# Fitting a minibinder to the surface of Tad2

How do you cover a protein surface where oily side chains sit beside charged ones? Burying leucine and aromatic rings is generally favorable, but lysine and arginine need water or a polar partner at their tips. That is the problem posed by our target, a Thoeris anti-defense Tad2 family protein from Pseudomonadota.

Here is the target: MSETFDFTVALSRMKTEGARVRRRAWKPNKYVWIKPATADSMSYPELVYIDGSGRRAPWGVTRCDLLEDDWEFAA

And here is our starting minibinder, 89 residues long: MITIKELKKKLAKIGKENGWIPEGSNGIVRKIDDKDVYVSFRDIIRDVLRMFGLGSEEDIKYYSKDNVLVSDEFVEVAEKYLLLVLRLQ

Predicted complex (target, then binder):
Amino acid sequence: MSETFDFTVALSRMKTEGARVRRRAWKPNKYVWIKPATADSMSYPELVYIDGSGRRAPWGVTRCDLLEDDWEFAA
Amino acid sequence: MITIKELKKKLAKIGKENGWIPEGSNGIVRKIDDKDVYVSFRDIIRDVLRMFGLGSEEDIKYYSKDNVLVSDEFVEVAEKYLLLVLRLQ
Repeated sequence: MSETFDFTVALSRMKTEGARVRRRAWKPNKYVWIKPATADSMSYPELVYIDGSGRRAPWGVTRCDLLEDDWEFAA
Repeated sequence: MITIKELKKKLAKIGKENGWIPEGSNGIVRKIDDKDVYVSFRDIIRDVLRMFGLGSEEDIKYYSKDNVLVSDEFVEVAEKYLLLVLRLQ
């Protein structure tokens, strides 16, 4: 079960709730979150792949990511 | 379609709705931790241009002109990208 929402809602969830969110169209283990700031760094959005690789990267946001409404909470 | 000038007005309105103060026609400012933080609409537009494949020096120069038209899709992307940028400050 999942409810989808647009990017503006996804952004609000990431910032206010620390939520992990994803596009439904992405592979199942792919999500983004805003990495919390530390004493030596500022917060930033990070794309996370959890498909067995554990790979992390800065999120290279695309125009489709901003326009689509298939955002959902990641597990 | 709207002009770059009209887009900047829309971006300033979003800034105001989110607690930022317009600074001239090309940016917005907010005090965060007793420091003024500036967000440049020229930087926002440049980044969105790159998302549309229009990131050459010539493209950026062309779209720096106030009377140049941009699509409704460009406007929507620019507005949402501004929201992302503001949330990261």

Every structure, and the effect of every sequence change, is inferred from computer prediction rather than measured.

The binder's helix 4 runs from target Arg63, Leu66 and Leu67, past Val61 and Phe7, to Leu11 and Lys15. Its helix 2 adds contacts around target Arg63. Each design is built on the running best and compared with it.

## Along helix 4

We begin with Glu76Asp/Leu83Tyr, which scores below the starting design. Binder Glu76 originally rests against target Leu67, while binder Leu83 only grazes target Thr8 and Leu11. The shorter aspartate may lose its reach, but the variant has no reliable modelled position to check.

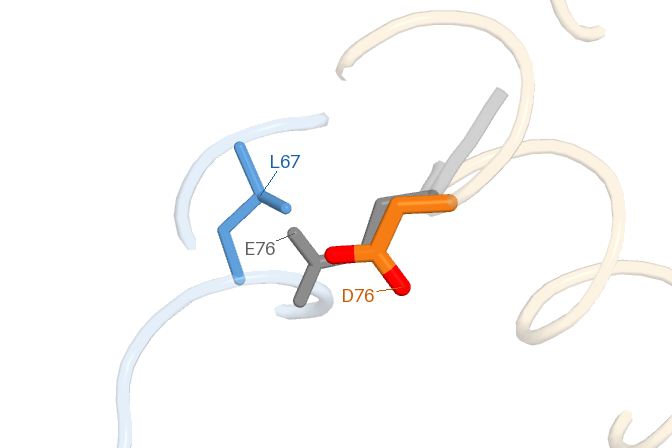
Glu76Asp beside target Leu67, with the old side chain gray, the new one orange and the target blue. In every panel, a dashed line is a polar contact in that particular model; some don't hold up in repeat predictions, and the text doesn't count them.

Leu84Val/Leu88Ala is expected to hurt. In the starting binder, Leu84 sits on target Phe7 and Val61, and Leu88 brushes target Tyr44 and Pro45. Both replacements remove carbon, plausibly leaving this nonpolar patch less covered, though the new arrangement is uncertain.

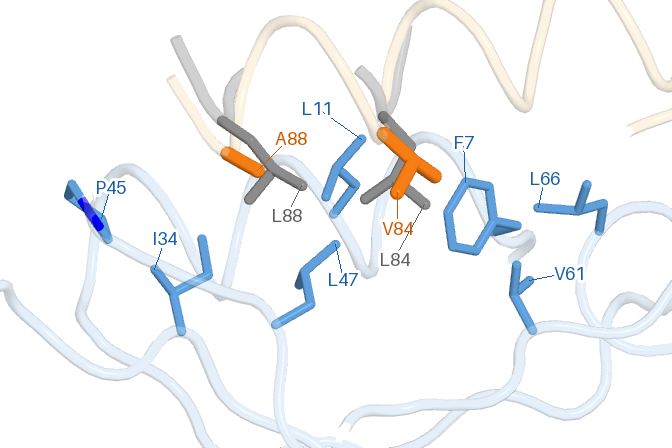
Leu84Val/Leu88Ala among target residues including Phe7, Pro45 and Val61.

Tyr81Val/Leu84Phe underperforms badly in silico. The binder gives up a ring lying against target Val61 and Leu66 and adds one at the position facing target Phe7. With no dependable placement, we cannot divide the blame.

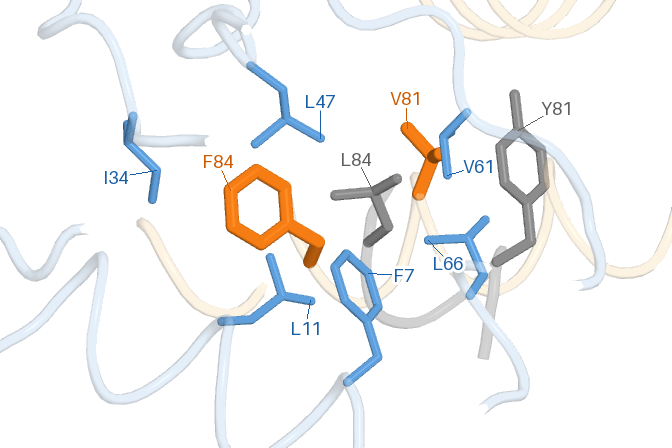
Tyr81Val/Leu84Phe with target Phe7, Val61 and Leu66.

Next, Glu76Gln/Leu88Phe is predicted to be severely damaging. Glutamine removes a charge beside target Leu67, and phenylalanine adds bulk near target Tyr44 and Pro45. The complex becomes uncertain, and those modest original contacts do not explain so large a loss.

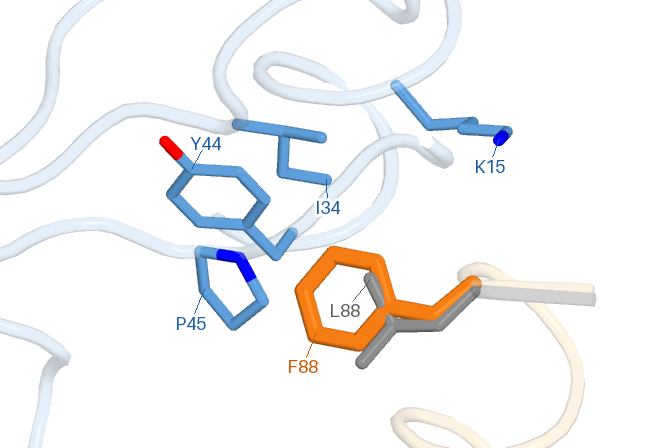
Leu88Phe laid onto the earlier design's pose, near target Ile34, Tyr44 and Pro45.

Val77Ala/Leu84Met scores far below the running best. Alanine trims the side chain touching target Leu67, while flexible methionine replaces branched leucine at target Phe7 and Val61. Both contacts may loosen, although no trustworthy arrangement emerges.

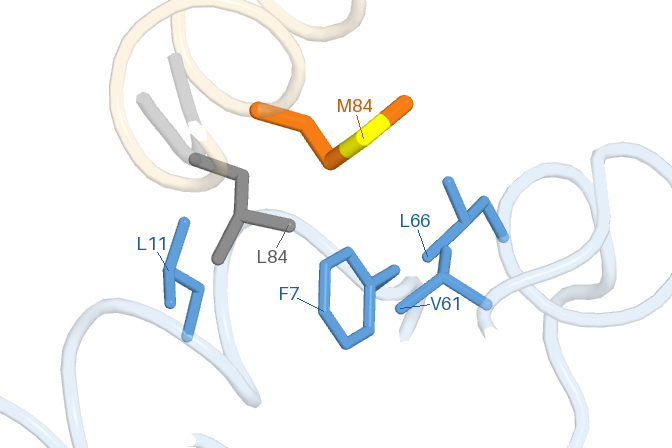
Leu84Met with target Phe7, Leu11, Val61 and Leu66.

With Glu73Arg/Lys80Ile, the predicted damage is large. Binder Glu73 starts in a salt bridge with target Arg63, and binder Lys80 hydrogen-bonds to the backbone of target Leu66. Arginine reverses the first charge, and isoleucine's side chain cannot donate a hydrogen bond. Either could explain why the binder finds no clear position.

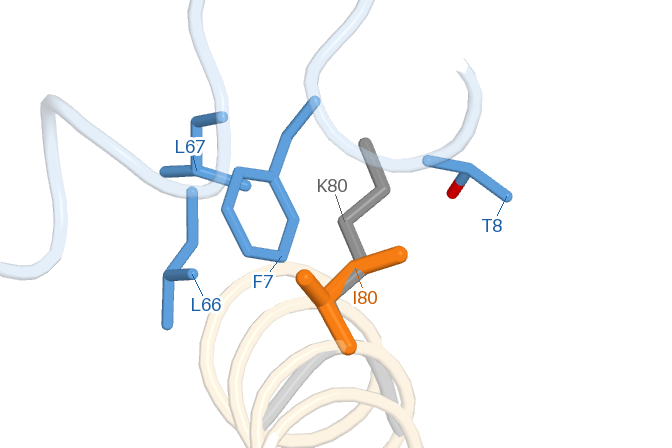
Lys80Ile overlaid on the earlier design's pose, near target Thr8, Leu66 and Leu67.

Leu84Trp/Arg87Met outperforms the starting design in silico. Tryptophan keeps leucine's contacts with target Phe7 and Val61 and extends to target Leu11, Pro45 and Trp59. Methionine lies against target Leu11 and Lys15, as arginine did, and its backbone now hydrogen-bonds to that lysine. The broad indole probably fills the patch better, and removing a positive charge beside lysine may also help. We cannot separate the two, and both carry forward.

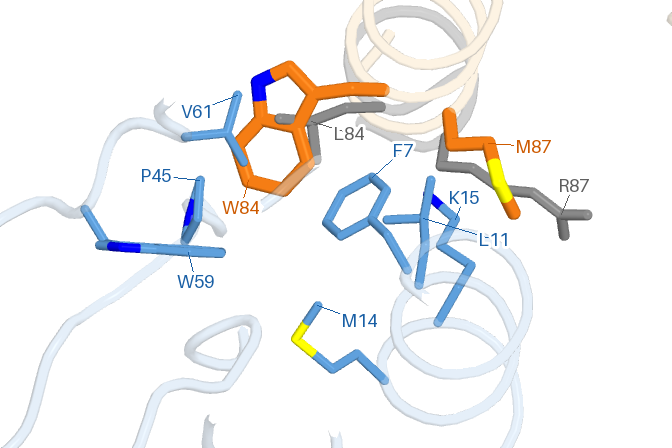
Leu84Trp/Arg87Met with target Phe7, Leu11, Lys15, Pro45, Trp59 and Val61.

## Around target Arg63, and beyond the contact surface

Glu73Tyr/Val77Tyr is expected to hurt considerably. Both positions, on the binder's helix 4, touch target Leu67 in the running best. Two large rings may crowd that spot, but their placement is unresolved.

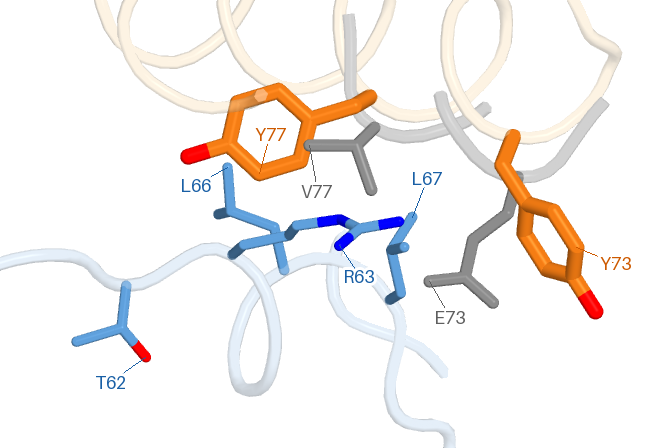
Glu73Tyr/Val77Tyr near target Arg63, Leu66 and Leu67.

Phe52Met/Tyr81Val scores far below the running best. Binder Phe52, on helix 2, leans on target Arg63, while binder Tyr81 covers target Val61 and Leu66. Losing both rings plausibly removes too much packing surface, and no convincing complex is predicted.

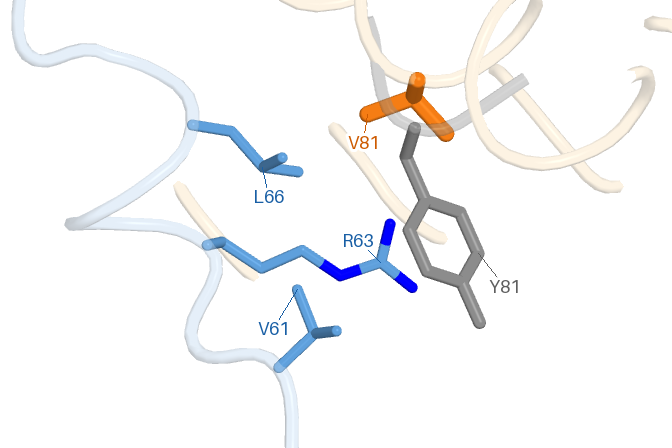
Tyr81Val with target Val61, Arg63 and Leu66.

Ser25Lys/Tyr62Lys is predicted to be advantageous, and both lysines stay. Binder position 25 lies in a loop and position 62 in helix 3. Neither touches the target consistently, before or after, so the contacts do not explain the gain.

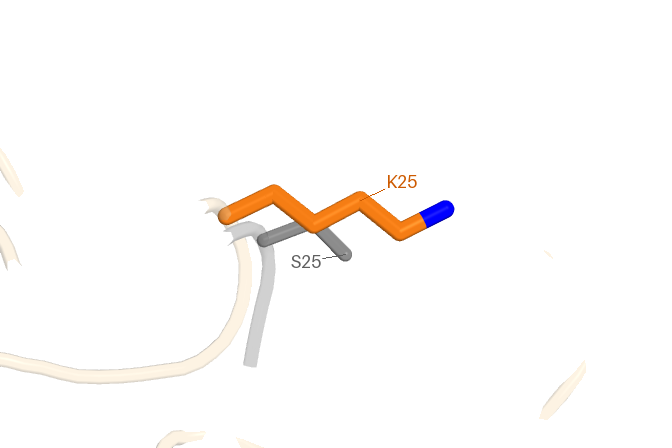
Ser25Lys, with no target residue close enough to draw.

Asp33Gly/Met51Phe underperforms in silico. On helix 2, phenylalanine retains methionine's contacts with target Arg63 and Leu66 and adds target Thr62. Binder position 33, in a loop, makes no lasting contact either way. Glycine may loosen that loop, or the rigid ring may fit less comfortably; an extra contact guarantees nothing.

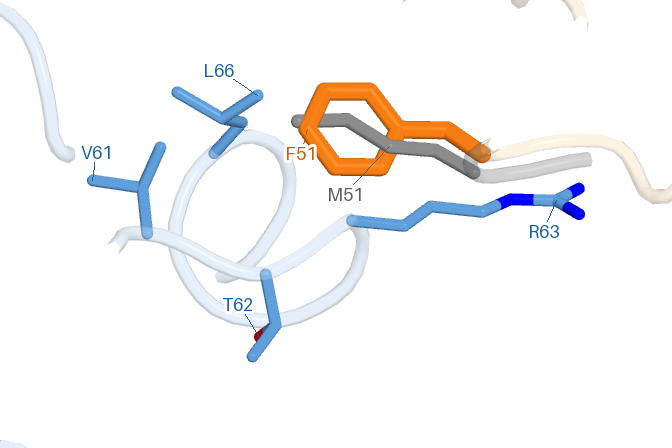
Met51Phe beside target Thr62, Arg63 and Leu66.

Now take Glu73Arg/Leu83Phe, which scores below the running best. Arginine still touches target Leu67, but the salt bridge to target Arg63 is gone. Phenylalanine settles against target Thr8 and Leu11, which leucine only skimmed. Meanwhile, binder Met87 loses contact with target Ile34 and regains its backbone hydrogen bond to target Lys15. Repulsion between the arginines may outweigh the added packing.

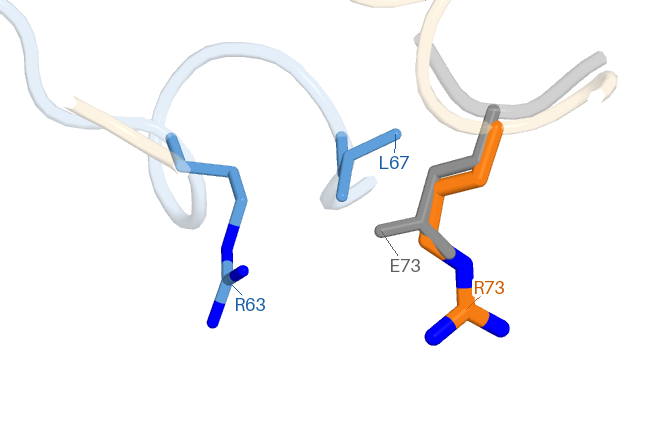
Glu73Arg with target Arg63 and Leu67.

Glu73Phe/Tyr81Ala is predicted to be very damaging. It removes both the acidic partner of target Arg63 and the ring over target Val61 and Leu66. Alanine presumably cannot cover that surface, though the new geometry is unreliable.

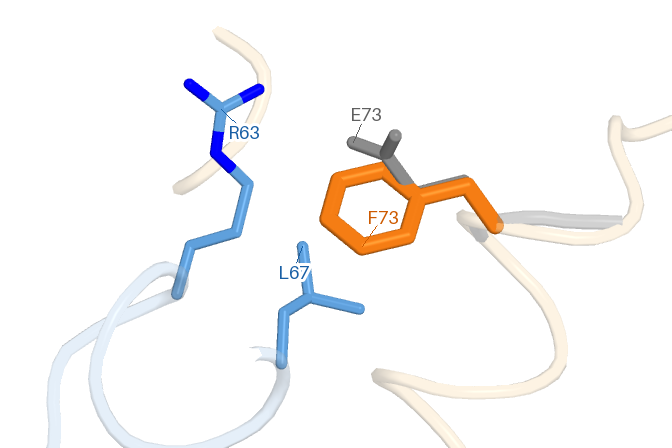
Glu73Phe laid onto the earlier design's pose, beside target Arg63 and Leu67.

Phe52Met/Tyr81Asp underperforms by a wide margin in silico. The ring against target Arg63 goes, and a carboxylate takes the position facing target Val61 and Leu66. Burying charge there should be costly, but we have no settled complex to inspect.

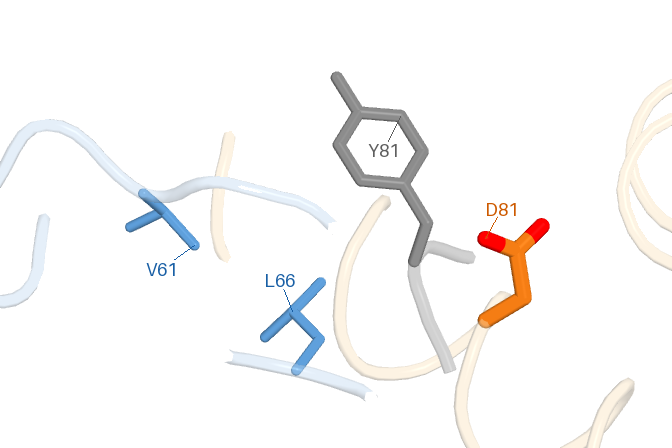
Tyr81Asp near target Val61 and Leu66.

Met51Gln/Tyr81Met is expected to hurt greatly. Glutamine puts a polar amide where methionine met target Arg63 and Leu66. Binder position 81 stays hydrophobic but loses its flat ring, so shape may matter alongside polarity. The binder's placement is again doubtful.

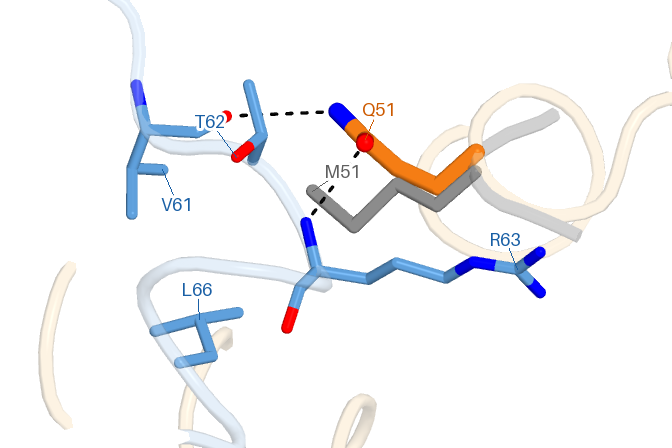
Met51Gln with target Val61, Thr62, Arg63 and Leu66.

## Facing target Thr8, Leu11 and their neighbors

Asn18Leu/Leu83Phe scores above the running best and replaces it. Binder position 18, in helix 1, has no consistent target contact before or after. Phenylalanine turns a glancing touch on target Thr8 and Leu11 into packing, this time with binder Glu73 intact.

Nearby, binder Lys80 gains contact with target Thr8, and binder Leu88 takes over target Ile34 from Met87, whose backbone hydrogen bond to target Lys15 returns. Helix 4 may be better seated, although Asn18Leu could contribute indirectly.

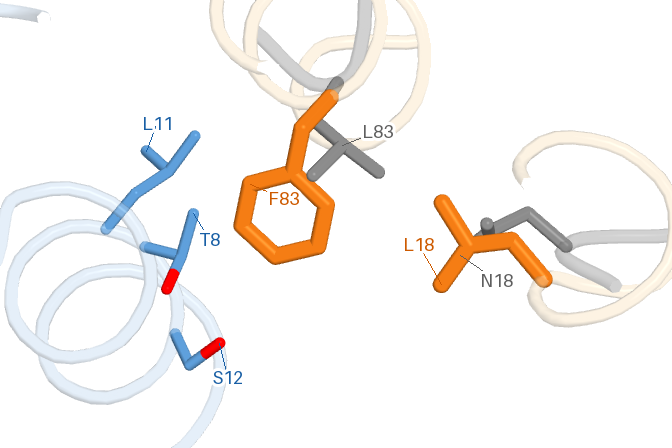
Asn18Leu/Leu83Phe, with target Thr8, Leu11 and Ser12.

Lys80Arg/Phe83Tyr underperforms sharply in silico. Arginine keeps the hydrogen bond to the backbone of target Leu66 and adds one to that of Leu67, but loses contact with target Thr8. Tyrosine touches target Thr8 and Leu11, just as phenylalanine does. Its hydroxyl might be costly to bury, but the contacts hardly account for a drop this large.

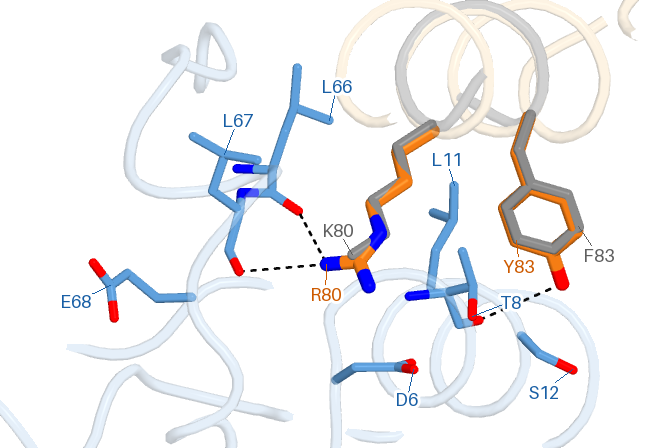
Lys80Arg/Phe83Tyr near target Thr8, Leu11, Leu66 and Leu67.

Tyr81Lys/Leu88Tyr is predicted to be highly damaging. Lysine brings charge to the position over target Val61 and Leu66, and tyrosine enlarges the side chain against target Ile34 and Pro45. Either may fit poorly; the prediction offers no firm arrangement.

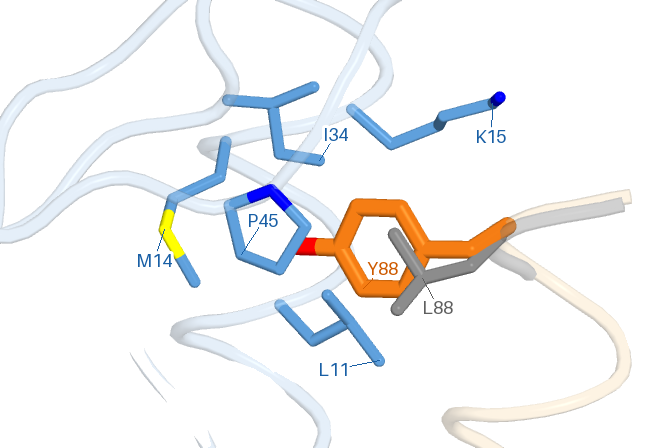
Leu88Tyr overlaid on the earlier design's pose, near target Lys15, Ile34 and Pro45.

## The whole interface

The overall best carries Asn18Leu/Ser25Lys/Tyr62Lys/Leu83Phe/Leu84Trp/Arg87Met. It scores far above the start, and its interface is predicted with confidence.

Here is its sequence: MITIKELKKKLAKIGKELGWIPEGKNGIVRKIDDKDVYVSFRDIIRDVLRMFGLGSEEDIKKYSKDNVLVSDEFVEVAEKYLFWVLMLQ

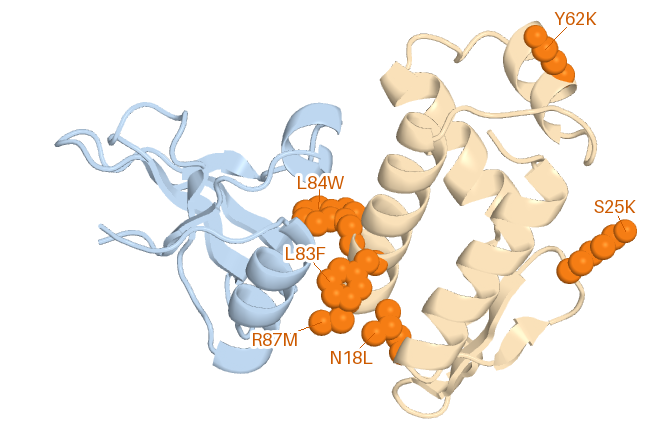
The final complex, with the target pale blue, the binder pale orange and side chains that differ from the start as orange spheres.

So what does this target want? Replacements always come in pairs here, so each preference is an inference. The predictions favor a broad hydrophobic face on the binder's helix 4: Trp84 over the patch around target Phe7 and Trp59, Phe83 against target Thr8 and Leu11, and Tyr81 across target Val61 and Leu66. Uncharged Met87 beside target Lys15 and medium-sized Leu88 on target Ile34 and Pro45 complete that face.

Around target Arg63, Leu66 and Leu67, they favor keeping the binder's nonpolar Met51, Phe52 and Val77, its hydrogen-bond donor Lys80, and its acidic Glu73 and Glu76, even though the Glu73 salt bridge is absent from the final model.

They disfavor designs that remove the ring at binder position 81, reverse the charge at 73, replace Lys80, or shrink or enlarge 77 and 88. Above all, they favor covering the target's oily surface while keeping compatible polar groups at its edge.